# Designing a minibinder for the putative RNA-binding protein YlxR

The target is the putative RNA-binding protein YlxR (DUF448 family) from Nesterenkonia, or possibly one domain of it.

Target sequence: MVPVRTCIGCRREVAQDKAIRLALDVAQTADPAPPLVVADTARVLPGRGAWLHPQRECFETAIKRKAFNRAFRRTVDSRTLDLHDIIGTNG

Starting binder sequence: SEEEELMIEAIEIIEEIAPINADLAERLARRYLEELRRRGVSEEVIRNFRRIVNRELEDVRAQ

Folding the sequences together gives this model.
């Protein structure tokens, strides 16, 4: 059975194997800067994950509503995450 | 969509209040649910709203 997650953009359900996992890259972030939000396509980064449909609308809604800070319960830096990280090159 | 945005806004309010006052958050959630039903949103939106709110209330009450 595939776990079901909540998309942080549209807040609707998304099957885990159909979602993009977002995670924090704390190893590359120097204190006191907020950690970077990265697409964890290999599902290997530790810690809290956030889940997003691989769609423009969900990504744009997450940005508009400041969903990344909410999802990670802290200040994070999502500015280097772009649409290509979300949609990828699978099309 | 407008009904998706209404749902998201309601969820955000509940998530902000629940850690502070879970009983108030639950009462507010019931009022938001009534409003969503009055606006005629789909049953999928209703089930989704209840799922998210119930999880949030469970999380805050377990602490």
């Amino acid at each position: 059975m595939v776990p079901v997650r909540t998309c942080i953009g549209c807040r609707r359900e998304v099957a885990q194997d159909k979602a993009i996992r977002l995670a924090l890259d704390v190893a590359q972030t120097a204190d006191p800067a907020p950690p970077l939000v990265v697409a964890d396509t290999a599902r290997v980064l530790p810690g809290r994950g956030a889940w997003l449909h691989p769609q423009r609308e969900c990504f744009e809604t997450a940005i508009k509503r400041k969903a990344f800070n909410r999802a990670f319960r802290r200040t994070v830096d999502s500015r280097t995450l772009d649409l290509h990280d979300i949609i990828g090159t699978n099309g | 969509s407008e009904e998706e945005e209404l749902m998201i806004e309601a969820i955000e309010i509940i998530e902000e209040i629940a850690p502070i006052n879970a009983d108030l958050a639950e009462r507010l959630a019931r009022r938001y649910l009534e409003e969503l039903r009055r606006r005629g949103v789909s049953e999928e939106v209703i089930r989704n709203f209840r799922r998210i709110v119930n999880r949030e209330l469970e999380d805050v009450r377990a602490q």

All structures and outcomes described here are computed predictions, and none has been checked by experiment.

## The charged contacts of helices 1 and 3

The first design makes the replacement E15H in binder helix 1 and ranks far worse than the starting sequence. The binder's Glu15 forms a salt bridge with target Arg11, whereas with histidine the binder can no longer be placed reliably. Histidine is mostly neutral, so the likely cost is the loss of a negative partner for that arginine.

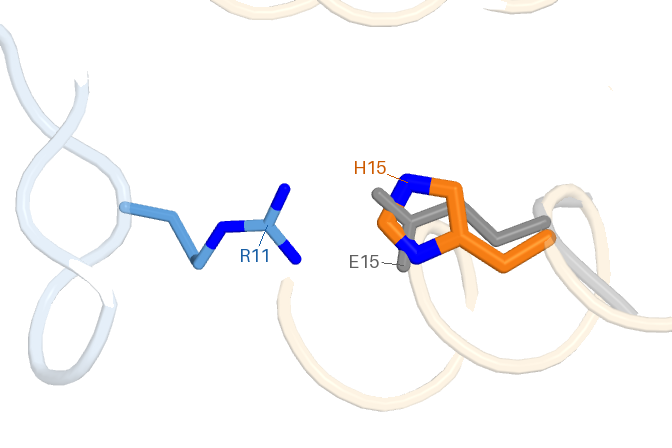
E15H laid onto the earlier design's pose beside target Arg11, with the old side chain gray, the new one orange and the target blue. These views use one predicted model apiece and draw its polar contacts as dashes; some don't hold up in repeat predictions, and the text doesn't count them.

Combining E44F, R51F and E56W in helix 3 is predicted to weaken binding greatly. In the starting binder, Glu44 pairs with target Arg12, while Arg51 hydrogen-bonds to target Thr6 and lies against target Glu13 in a salt bridge. Binder Glu56 has no lasting contact. The variant has no convincing pose, plausibly because phenylalanine can reproduce neither ion pair, though the blame cannot be divided among the replacements.

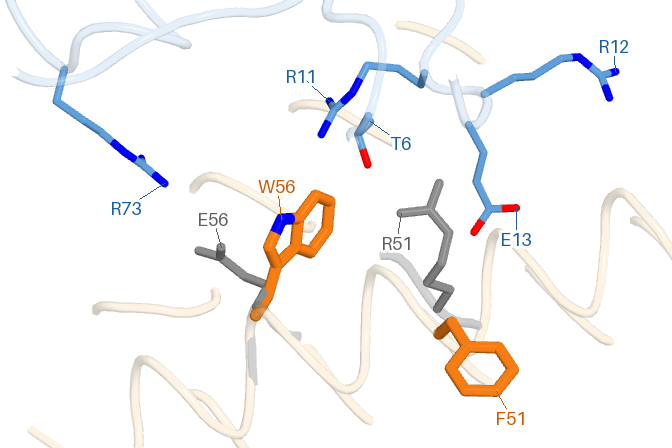
R51F and E56W overlaid on the earlier pose, with target Thr6, Arg11, Arg12, Glu13 and Arg73.

A design with E4L, E9H and N48S is far inferior to the start by the score. Originally the binder's Glu4 grazes target Cys10 and Arg12, its Glu9 pairs with target Arg65, and its Asn48 hydrogen-bonds to the backbone of target Arg11. Afterward the docking is uncertain. Removing acids from a face that meets arginines could be responsible, as could a serine too short to reach the backbone.

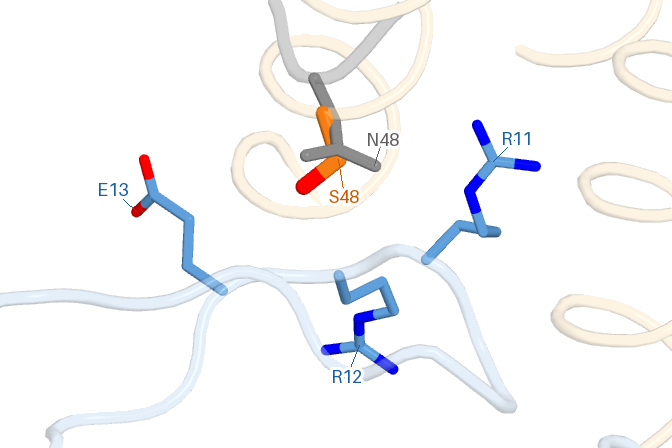
N48S with target Arg11, Arg12 and Glu13.

## Positions outside the contact surface

Together, P19G, E26R and R61E rank worse than the start. These binder positions lie in helices 1, 2 and 3 respectively, and none touches the target consistently, yet the variant loses its well-defined pose. The contacts do not explain this. A more flexible backbone at the glycine or a redistribution of surface charge might contribute.

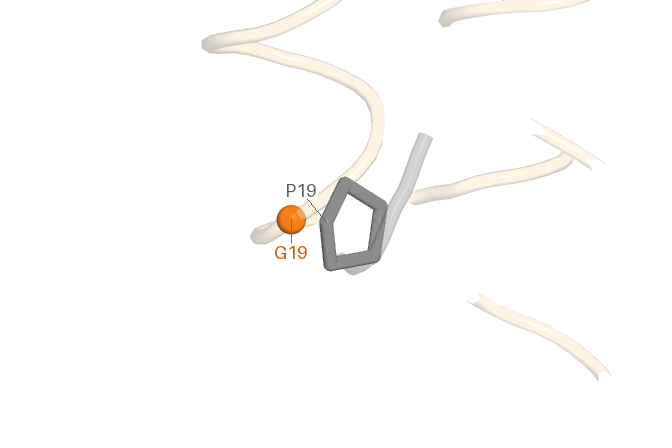
P19G, with no target residue close enough to be drawn.

The single replacement I20E, in helix 1, ranks better than the start and gives the best design so far. Neither isoleucine nor glutamate makes a steady target contact here, so any benefit appears indirect. Extra negative charge may suit the arginine-rich site, or glutamate may simply suit this part of the binder. Glu20 is carried forward.

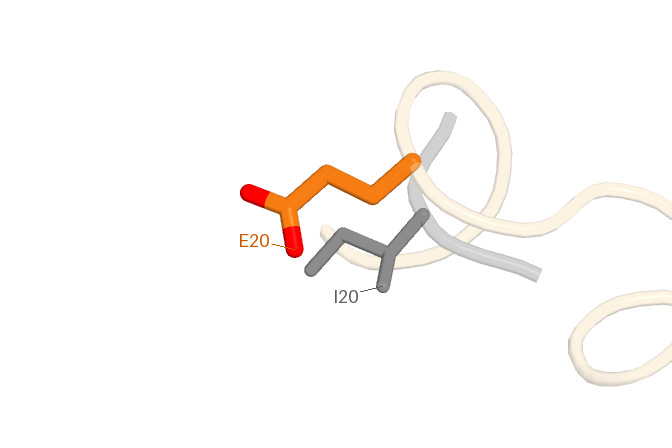
I20E, with no target residue near enough to show.

Adding A10N, R30A and R55E, one in each helix, is predicted to be very damaging. None of the original binder residues holds on to the target, so lost contacts cannot explain why the complex becomes poorly defined. The binder's own fold may suffer, since asparagine favors a helix much less than alanine does, but that replacement is not tested alone.

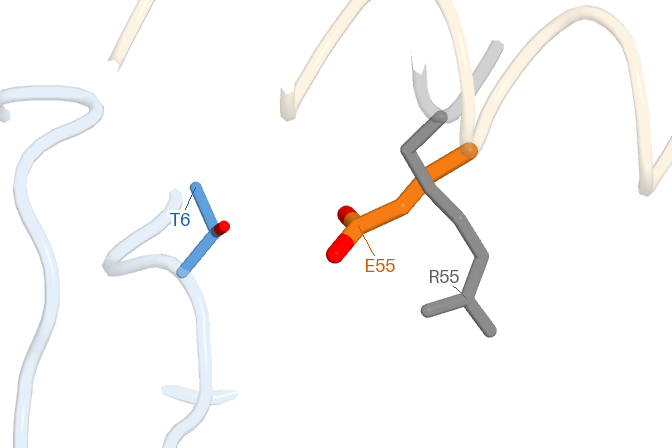
R55E with target Thr6.

## Around target Arg11 and the neighboring rim

The combination E5T, M7D and R51N ranks far below the best design so far. Binder Glu5 only brushes target Lys64, and binder Met7 is similarly marginal against target Cys10 and Arg11. Binder Arg51 has more to lose, with its hydrogen bond to target Thr6 and salt bridge to target Glu13. No dependable pose remains. A short, neutral asparagine at 51 is a reasonable suspect, although the helix 1 replacements may also matter.

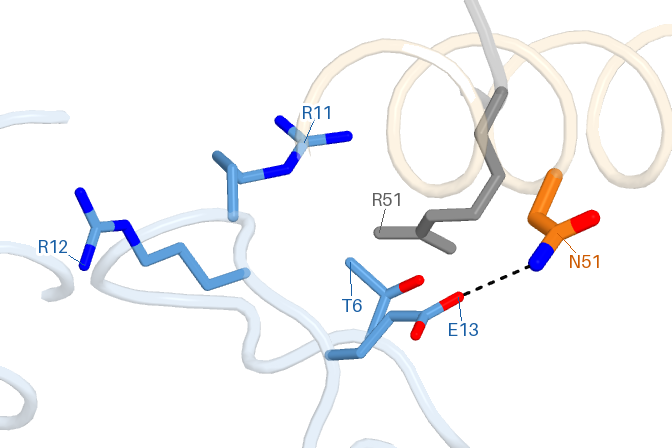
R51N with target Thr6, Arg11, Arg12 and Glu13.

On its own, I52F in helix 3 is predicted to weaken binding sharply. The binder's Ile52 rests against target Arg11, whose side chain offers a hydrocarbon stem as well as a charged tip. With phenylalanine, the model cannot settle on a binding arrangement, which suggests that a rigid aromatic ring is too bulky for this spot.

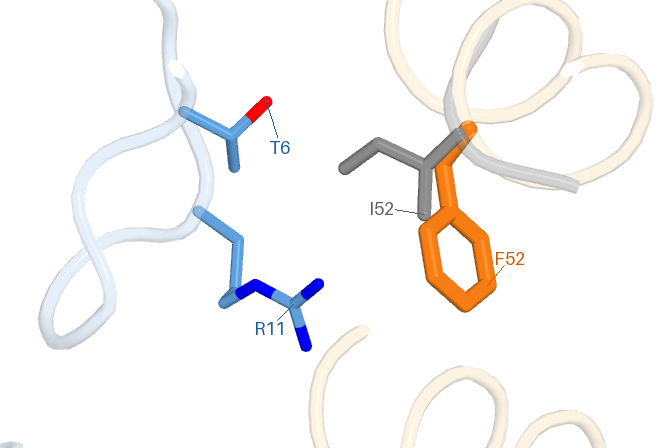
I52F superimposed on the earlier pose, with target Thr6 and Arg11.

The conservative replacement E5D in helix 1 is inferior by the score. Where binder Glu5 hardly reaches target Lys64, Asp5 makes a salt bridge with it, so the contacts alone would suggest the opposite result. Aspartate's lower helix propensity may outweigh the gain. An added salt bridge does not guarantee a better design, and Glu5 stays.

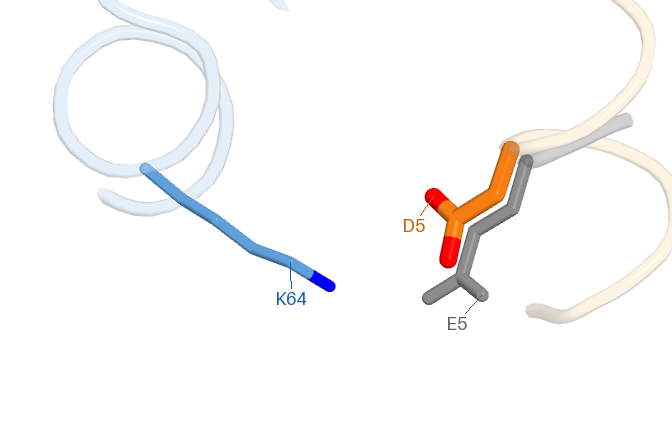
E5D with target Lys64.

A design carrying E4I, I8Q and I52M ranks far worse. Beforehand, binder Glu4 lies against target Cys10, near the like charge of target Glu57. Binder Ile8 fits against target Cys10, Arg11 and Arg65, and binder Ile52 also meets that Arg11. Any relief of charge repulsion at position 4 is not enough to preserve a credible pose. Polar glutamine at a packing position could be the problem, but the effects are not separated.

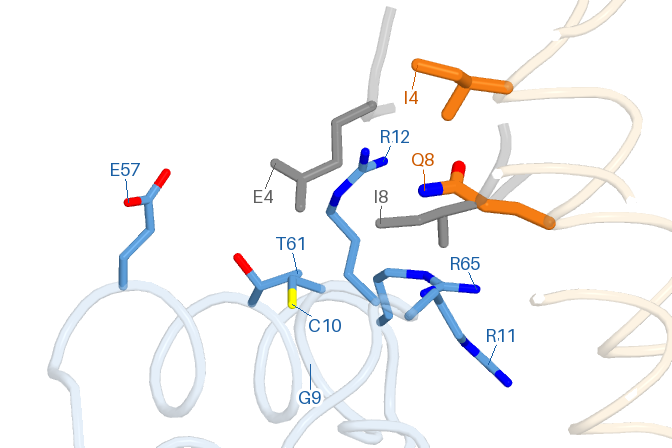
I8Q and E4I among target Cys10, Arg11, Arg12, Glu57 and Arg65.

M7F alone, in helix 1, is predicted to be highly damaging. The binder's Met7 makes only glancing contact with target Cys10 and Arg11, yet phenylalanine leaves the binder's placement unresolved. Such light contacts say little about the cause. Perhaps the ring crowds the interface or the binder's own helices where flexible methionine can adapt.

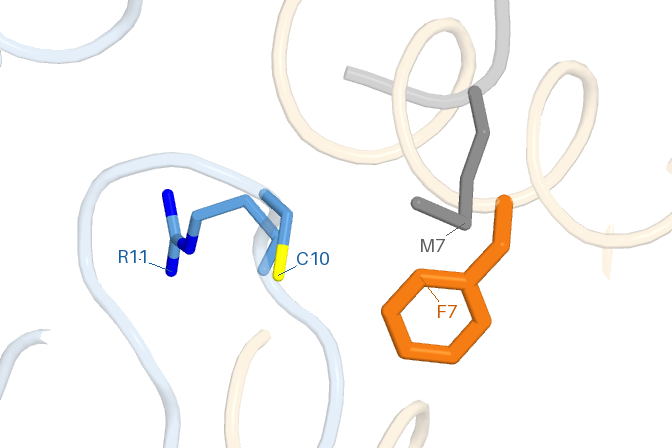
M7F with target Cys10 and Arg11.

At the adjacent position, I8L is predicted to strengthen binding substantially. Binder Ile8 contacts target Cys10, Arg11 and Arg65, while Leu8 keeps the packing against the arginines and no longer leans on the cysteine. The side chains have the same size and similar hydrophobicity, so shape is the likely difference. Leucine branches farther from the backbone, which may fit the arginines better and generally favors a helix. The best design so far now carries I8L and I20E.

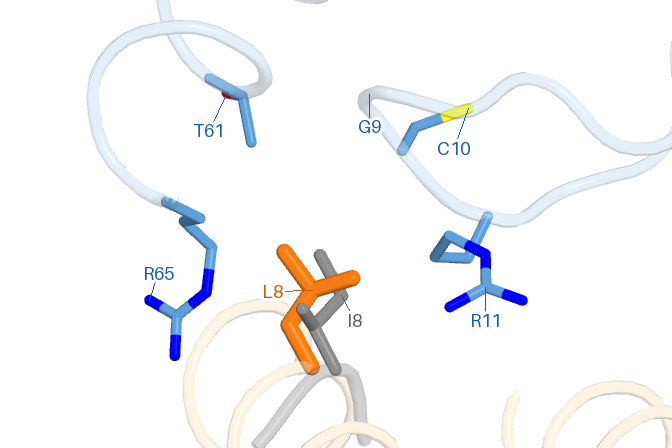
I8L with target Gly9, Cys10, Arg11, Thr61 and Arg65.

On this background, I52Y is far inferior by the score. Binder Ile52 still sits against target Arg11, and the tyrosine variant has no trustworthy pose. Since phenylalanine behaves the same way, the bulk of the ring is a more likely cause than tyrosine's hydroxyl.

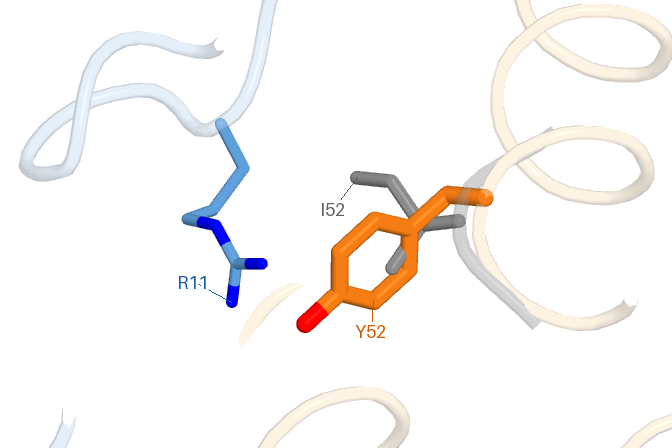
I52Y laid onto the earlier pose beside target Arg11.

## The basic surface from target Arg12 to Lys64, Arg65 and Arg70

Introducing E5R, L8K and N48S is predicted to weaken binding severely. In the best design so far, binder Glu5 pairs with target Lys64, and binder Leu8 nestles against target Arg11 and Arg65. Binder Asn48 bonds to the backbone of target Arg11 and touches target Arg12. The variant does not dock convincingly, perhaps because its new positive charges face a positive surface. N48S appears in a second poor design, but again in company.

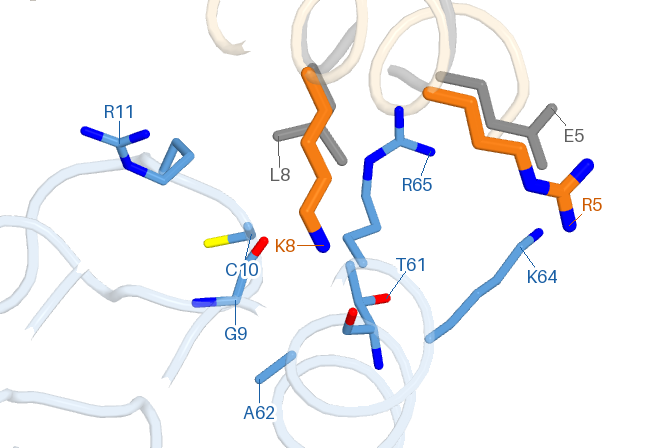
L8K and E5R overlaid on the earlier pose, with target residues including Arg11, Lys64 and Arg65.

The set M7I, L8Y and R51L ranks much worse. Binder Met7 only skims target Cys10 and Arg12, but binder Leu8 supplies packing against target Arg11 and Arg65, and binder Arg51 ties together target Thr6, Glu13 and the Arg11 backbone. The new pose is too uncertain to read. Leucine cannot make arginine's polar bonds and tyrosine may be too large at 8, so either could account for the drop.

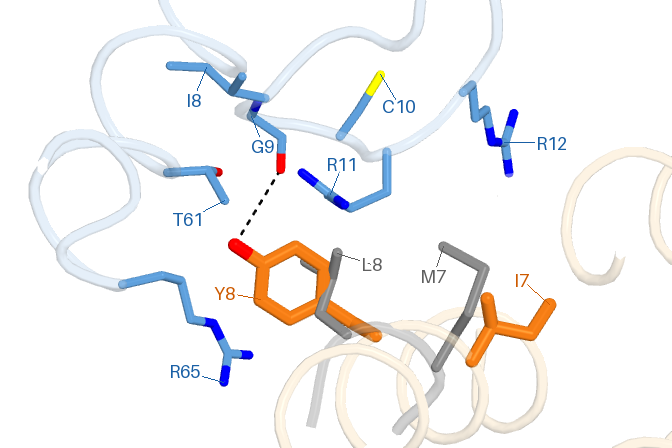
L8Y and M7I, with target residues including Cys10, Arg11, Arg12 and Arg65.

With E5F, L8M and R55I, the design is greatly inferior by the score. It gives up the salt bridge from binder Glu5 to target Lys64 and puts a more flexible side chain where leucine meets target Arg11 and Arg65. Binder Arg55 has no persistent contact to lose. No clear binding mode emerges, and whether methionine alone would be tolerated at 8 remains open.

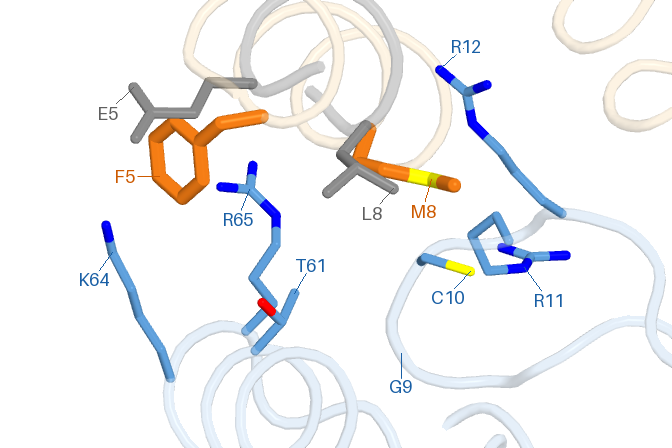
L8M and E5F superimposed on the earlier pose, with target residues including Arg11, Lys64 and Arg65.

The replacements E9D, E44D and I52V, each shortening a side chain by one carbon, are together predicted to be advantageous. In the preceding best design, binder Glu9 and Glu44 only graze target Arg65 and Arg12 respectively, whereas the aspartates form salt bridges with them. Binder Val52 touches target Arg11 more lightly than isoleucine does, and binder Glu5 gains a salt bridge to target Arg65. The shorter side chains may let the helices seat in a way that favors ion pairing, though no single replacement can take the credit. All three are carried forward.

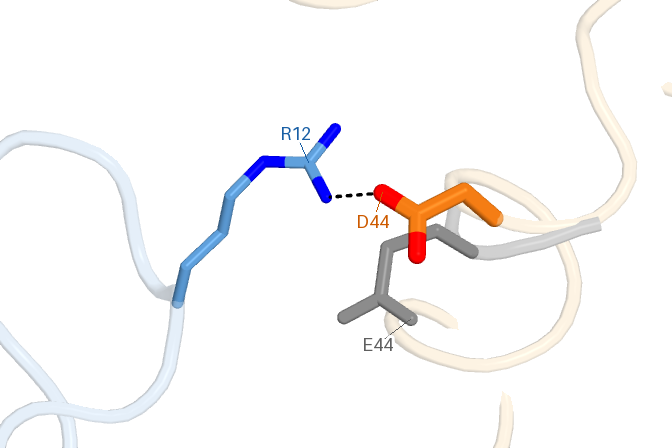
E44D with target Arg12.

Making L8F, E12P and E15Q in helix 1 is predicted to be strongly damaging. Before the change, binder Leu8 lies against target Arg11 and Arg65, binder Glu12 bridges target Arg65 and Arg70, and binder Glu15 pairs with target Arg11. Afterward the binder has no reliable position. The lost negative charges, a helix-breaking proline and a bulky ring are all plausible causes.

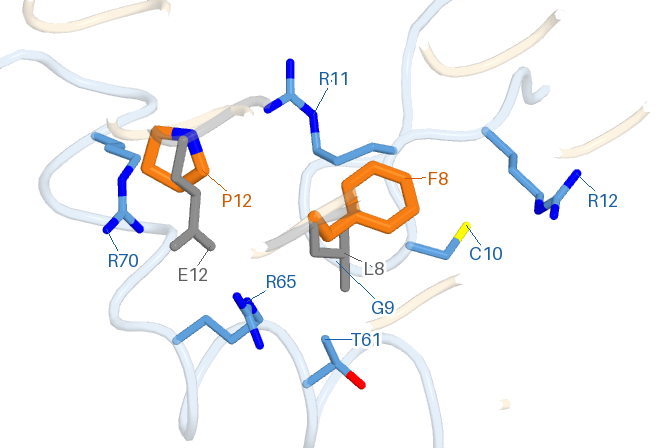
L8F and E12P laid onto the earlier pose, with target residues including Arg11, Arg65 and Arg70.

## The interface as a whole

The best design overall carries I8L, E9D, I20E, E44D and I52V. It ranks far better than the start, and its interface is predicted with confidence.

Final binder sequence: SEEEELMLDAIEIIEEIAPENADLAERLARRYLEELRRRGVSEDVIRNFRRVVNRELEDVRAQ

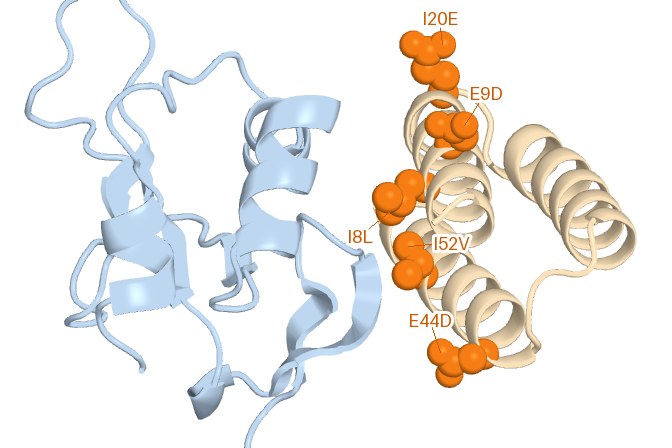
The final complex, with the target pale blue, the binder pale orange and the side chains that differ from the start as orange spheres.

The predictions favor a binder that meets this basic surface with acids arranged around compact aliphatic side chains. On binder helix 1, Glu4 pairs with target Arg12, Glu5 with target Lys64 and Arg65, Asp9 with target Arg65, Glu12 with target Arg65 and Arg70, and Glu15 with target Arg11. On helix 3, Asp44 also pairs with target Arg12. The preferred length of the acid depends on position: glutamate ranks above aspartate at 5, while aspartates at 9 and 44 belong to a favorable combination.

Packing centers on target Arg11, which meets binder Leu8 and Ile11, and leucine at 8 is the clearest single gain. Binder position 52 suits isoleucine or, alongside those aspartates, valine. Helix 3 also supplies polar anchors: Asn48 and Arg51 hydrogen-bond to the backbone of target Arg11, and Arg51 reaches target Thr6 and Glu13 as well. Every design that replaces either ranks far worse, though always with other changes present. Away from the interface, glutamate is favored over isoleucine at binder position 20.

The predictions argue most directly against aromatic rings at binder positions 7 and 52 and against histidine in place of Glu15. With less certainty, since the evidence comes from combined replacements, they also disfavor polar or aromatic residues at 8, proline at 12, and positive charges facing target Lys64 and Arg65.